Designing a minibinder for a DUF2019 protein

The target is a DUF2019 domain-containing protein from Hyphomicrobiales, possibly just one domain of it: MIFRKIRLDAMPVDQLVGRFAAITAAQDDALLGHELTKFNRLFDRMMEVSNELKGRPGDQRRALMALYHHPNMQAQLQAAKLTLAVAPDEARKKIEAIASSRWLPQSGDAGMCLINLDRGIFKPT

The starting binder has 66 residues: MNKITEIGDIYFYPFASKDGEEVLLGYNKYTQRFFKVEDIEEIEKVNLSEEDKEELRKLLEEFLKQ

The site on the target is mostly helical. It offers nonpolar side chains (L31, L32, L36, F39, F43, P105, M112, I115), polar ones (N40, N116) and charged ones (D44, K81, D109, R119), while loops contribute H34, I121 and F122. The binder meets this surface with four strands and their neighboring loops.

Nothing here rests on measurement; all structures and outcomes are predicted. Each candidate makes one or two swaps in the binder and is compared with the working design, the best one so far.

1. What is Q32→I likely to do to binding? Likely diminish it greatly. The binder's Q32, on strand 4, rests against the target's F43. Isoleucine might seem a natural partner for an aromatic ring, yet no reliable bound arrangement emerges. Perhaps this position needs a polar tip or an unbranched stem. The starting binder remains the working design.

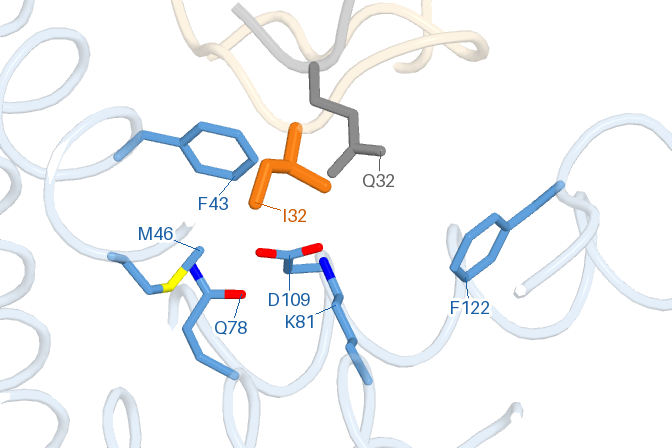
Q32→I near the target's F43 and K81, with the old side chain in gray, the new one in orange and target residues in blue. Here and below, any dashes link polar atoms that lie close in one sampled model; the text follows the consensus of the predictions, so the two can differ.

2. Is binding lost with S17→G? No, a gain is predicted. On strand 2, the binder's S17 touches the target's H34 and hydrogen-bonds to it through the backbone. Glycine keeps the bond while shedding the side-chain contact, which suggests that the backbone fits better with nothing in the way. G17 joins the working design.

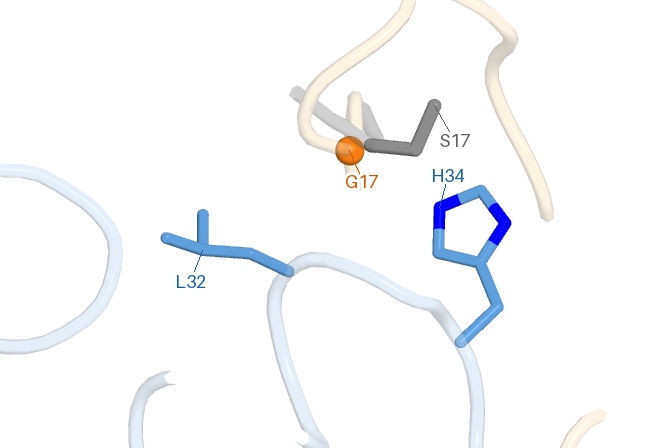
S17→G beside the target's L32 and H34.

3. Is F15→R harmful or helpful? Helpful, the prediction says. The binder's F15, also on strand 2, lies against the target's L31, H34 and P105. Arginine retains the P105 contact, makes a backbone hydrogen bond to H34 and forms a salt bridge with the target's D109. Elsewhere, the binder's Q32 gains a hydrogen bond to the target's K81, and its F34 reaches the target's L31. Pairing with D109, an acid amid nonpolar residues, plausibly contributes to the gain. R15 is carried forward.

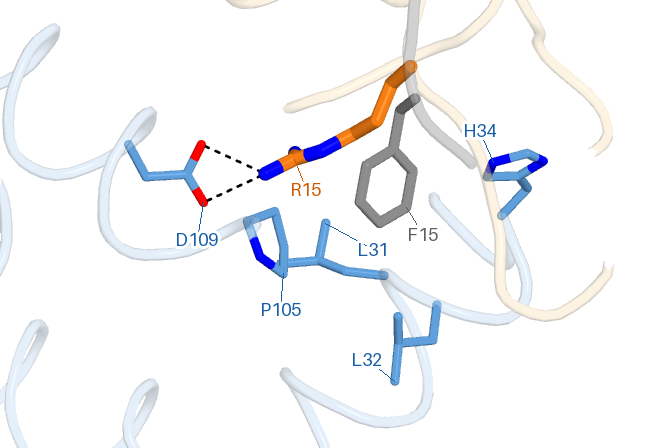
F15→R among the target's L31, H34, P105 and D109.

4. What is G17→S likely to do to binding? Likely weaken it. Serine restores the side-chain contact with the target's H34 and keeps its backbone bond, and the binder's K18 now leans on the target's L32. However, the binder's R15 loses its own backbone bond to H34. Even a small side chain seems to disturb how strand 2 sits here, so G17 stays.

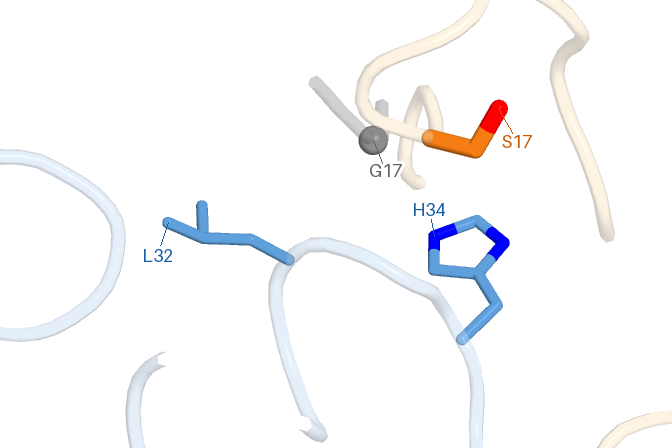
G17→S next to the target's L32 and H34.

5. Is binding lost with R15→E and A16→G together? Yes, it is predicted to decline. Glutamate gives up arginine's salt bridge to the target's D109 and its backbone bond to H34, and only grazes H34 and P105. The binder's Q32 also loses its bond to the target's K81. Position 16, next along strand 2, hardly meets H34 as either alanine or glycine. An acid may be unwelcome near D109, but glycine could also loosen the strand, and the effects cannot be separated. Neither swap is kept.

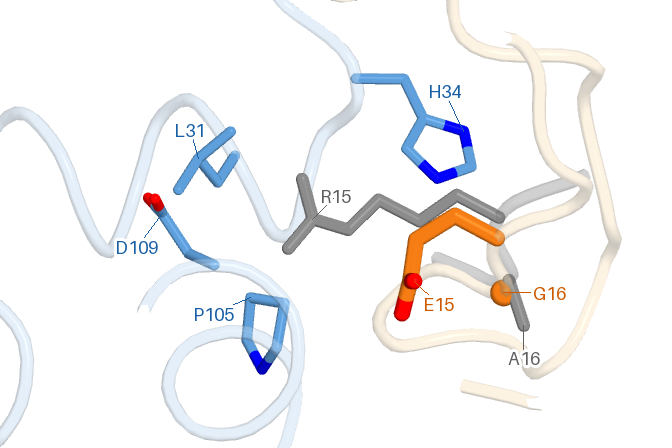
R15→E and A16→G near the target's H34, P105 and D109.

6. Is Q32→K harmful or helpful? Very harmful, by prediction. In the working design, Q32 touches the target's F43 and hydrogen-bonds to its K81. Lysine cannot accept a hydrogen bond from K81, but the modelled complex is too uncertain to show whether that is the cause. Q32 stays.

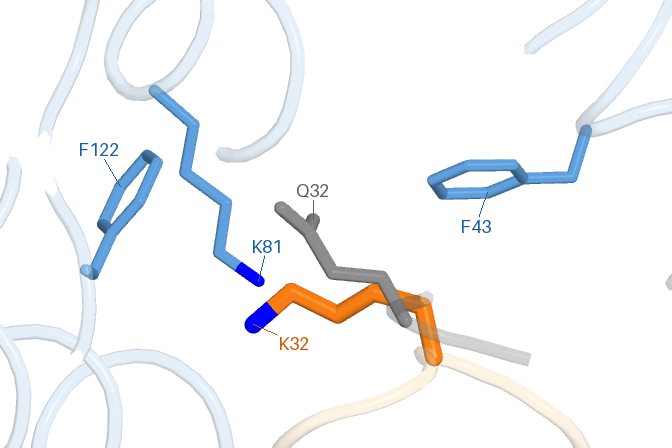
Q32→K beside the target's F43, K81 and F122.

7. What are E6→M and K36→Y likely to do to binding? Likely reduce it sharply. The binder's E6, on strand 1, forms a salt bridge with the target's R119. Its K36, on strand 4, lies along the target's L36 and hydrogen-bonds to the backbone of H34. The swaps remove both charges, and no dependable placement of the binder is found. Either loss could be responsible, as could tyrosine's bulk. The pair is discarded.

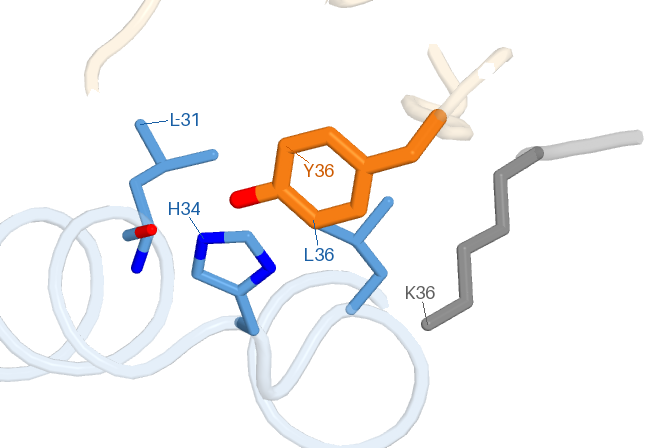
K36→Y near the target's L31, H34 and L36.

8. Is binding lost with V23→W and K29→I? Yes, a steep decline is predicted. The binder's V23, on strand 3, touches the target's H34. Its K29, in a loop, rests on the target's I121, close to the like charge of R119. Isoleucine would remove that repulsion, yet the candidate has no convincing bound position. Tryptophan may crowd H34, or the loop may suit lysine better. The working design is unchanged.

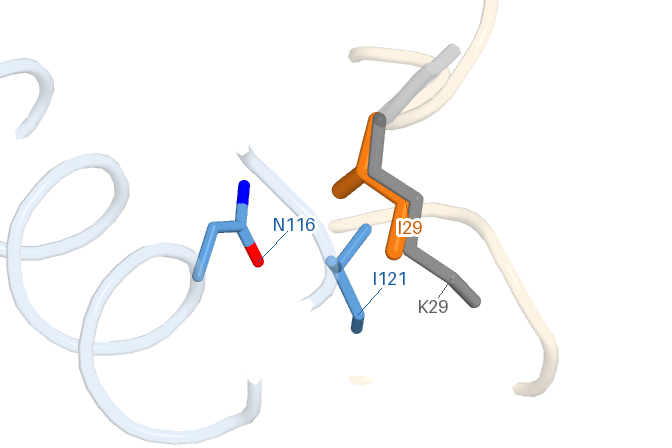
K29→I beside the target's N116 and I121.

9. Is Y11→F harmful or helpful? Harmful, in the model. The binder's Y11, on strand 2, lies against the target's M112 and N116 and hydrogen-bonds to N116 and R119. Phenylalanine, which lacks only the hydroxyl, keeps just the M112 contact. The binder's K29 now touches N116, but this apparently cannot make up for the missing polar anchor. Y11 stays.

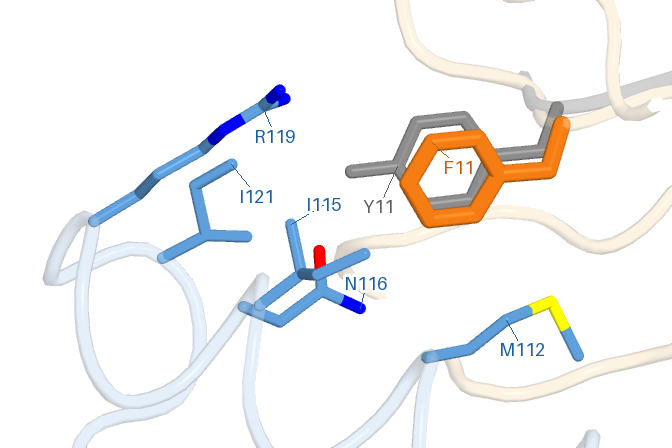
Y11→F among the target's M112, N116 and R119.

10. What are R15→L and F34→K likely to do to binding? Likely enhance it greatly. Leucine at 15 gives up the salt bridge with the target's D109, but nestles against L31, H34 and P105 and keeps the backbone bond to H34. On strand 4, lysine at 34 takes over the salt bridge while preserving phenylalanine's contacts with the target's L31, L36 and F39 and its backbone bond to N40. The binder's Y13 also gains a hydrogen bond to D109, although its Y27 leaves the target's M112.

The swaps look complementary: leucine covers a nonpolar patch, while lysine lays its hydrocarbon stem on another and offers its charged tip to D109. Neither can be credited alone, and both enter the working design.

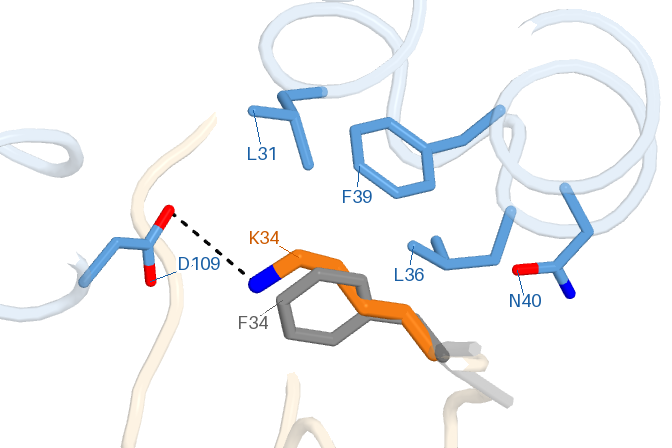
F34→K among the target's L31, L36, F39, N40 and D109.

11. Is binding lost with G17→K? Yes, it is expected to fall. Lysine touches the target's H34, but the backbone bond that glycine makes there disappears. So does the backbone-to-backbone bond between the binder's K18 and the target's L32. As with serine, a side chain at 17 seems to hinder the close approach of the main chain. G17 is retained.

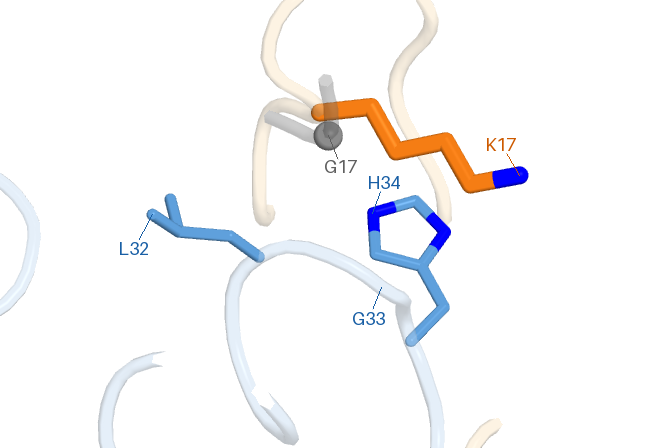
G17→K beside the target's L32, G33 and H34.

12. Are Y11→F and K34→F harmful or helpful? Strongly harmful, the prediction says. F11 touches the target's M112 and I115 but cannot hydrogen-bond to N116 or R119. F34 keeps its hold on the target's L36, F39 and N40 but loses L31 and the D109 salt bridge. The binder's Y13 and Q32 also lose their bonds to the target's D109 and K81, while its Y27 and K29 pick up contacts with M112 and N116. Y11→F alone hurt an earlier working design less, so leaving D109 unpaired probably adds to the damage. Neither swap is adopted.

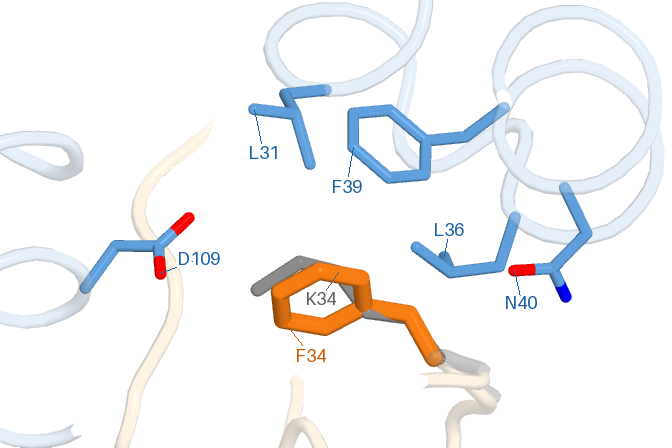
K34→F near the target's L36, F39, N40 and D109.

13. What is Q32→R likely to do to binding? Likely very little. Arginine still lies against the target's F43, although the hydrogen bond to K81 is gone. That bond therefore looks dispensable, and positive charge alone cannot account for the result with lysine. Arginine is tested on a later working design, which may be more forgiving, but the contacts do not explain the difference. Q32 stays.

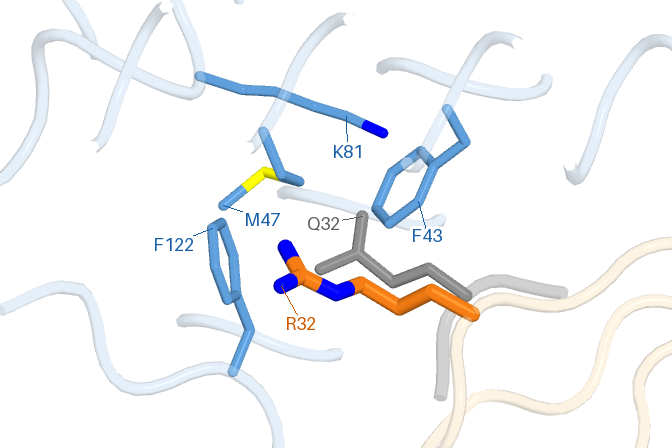
Q32→R beside the target's F43 and K81.

14. Is binding lost with K34→R? No, it is predicted to be preserved. Arginine keeps the salt bridge to the target's D109, the contact with F39 and the backbone bond to N40, while letting go of L31 and L36. Either long, positive side chain appears to serve here. With no clear gain, K34 remains.

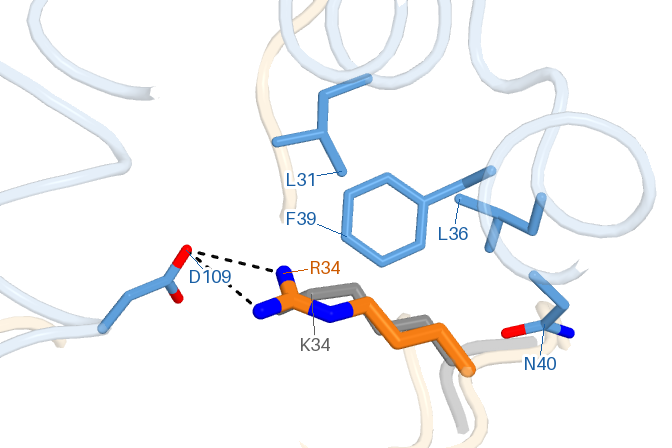
K34→R among the target's L31, L36, F39, N40 and D109.

15. Is Q32→E harmful or helpful? Neither, as modelled. Glutamate maintains the contact with the target's F43 and turns the hydrogen bond to K81 into a salt bridge. Since glutamine, arginine and glutamate fare alike in this working design, charge at 32 seems to matter little, and their shared contact with F43 may matter more. Q32 is kept.

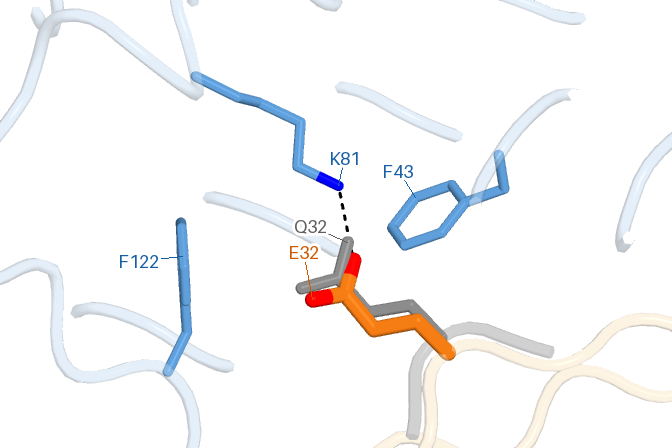
Q32→E next to the target's F43 and K81.

16. What are M1→N and R33→Q likely to do to binding? Likely next to nothing. Position 1, at the binder's tip, makes no lasting target contact with either residue. On strand 4, Q33 still touches the target's N40 but lacks arginine's hydrogen bond to the N40 backbone and its salt bridge to D44. Meanwhile, the binder's E21 and Y27 gain contacts with the target's H34 and M112. These may offset the losses, or the salt bridge may contribute little. The working design stands.

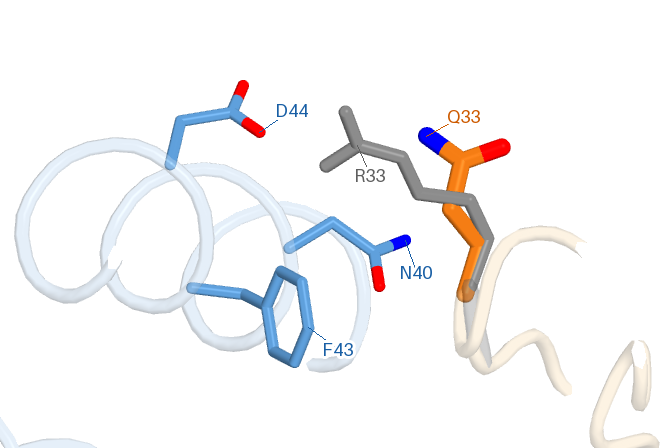
R33→Q near the target's N40, F43 and D44.

The best design overall is candidate 10, which differs from the start by F15→L, S17→G and F34→K. Its interface is modelled with confidence, and it is predicted to bind far better than the starting binder.

Its sequence is: MNKITEIGDIYFYPLAGKDGEEVLLGYNKYTQRKFKVEDIEEIEKVNLSEEDKEELRKLLEEFLKQ

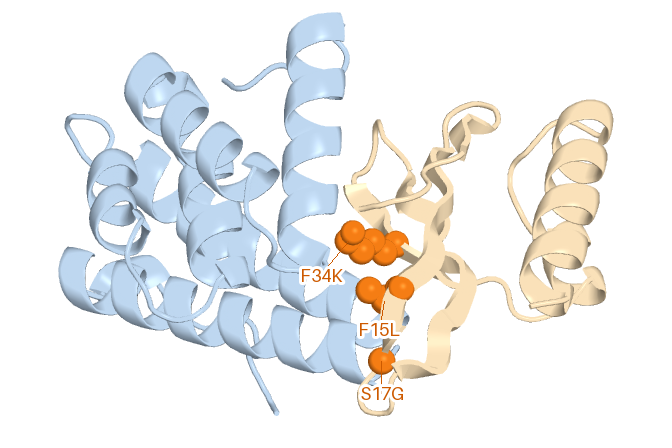
The whole final complex, with the target in pale blue, the binder in pale orange and the side chains that differ from the start as orange spheres.

What does this target want from a binder? The predictions favor nonpolar cover for its helices together with a positive partner for D109. The best combination found is leucine at binder position 15, against the target's L31, H34 and P105, with lysine or arginine at 34, lying on F39 and reaching D109. They also favor glycine at 17, where the backbone bonds to the target's H34, and tyrosine at 11, whose hydroxyl can reach N116 and R119. At 32, against the target's F43, glutamine, glutamate and arginine all serve in the best design.

The predictions argue against serine or lysine at 17, phenylalanine at 11 and, on the evidence of earlier designs, isoleucine or lysine at 32. The paired swaps at 6 and 36, at 23 and 29, and at 15 and 16 are also disfavored, though the blame within each pair is unresolved. Keeping the binder's E6, A16, V23, K29 and K36 is the cautious choice, while positions 1 and 33 appear more forgiving.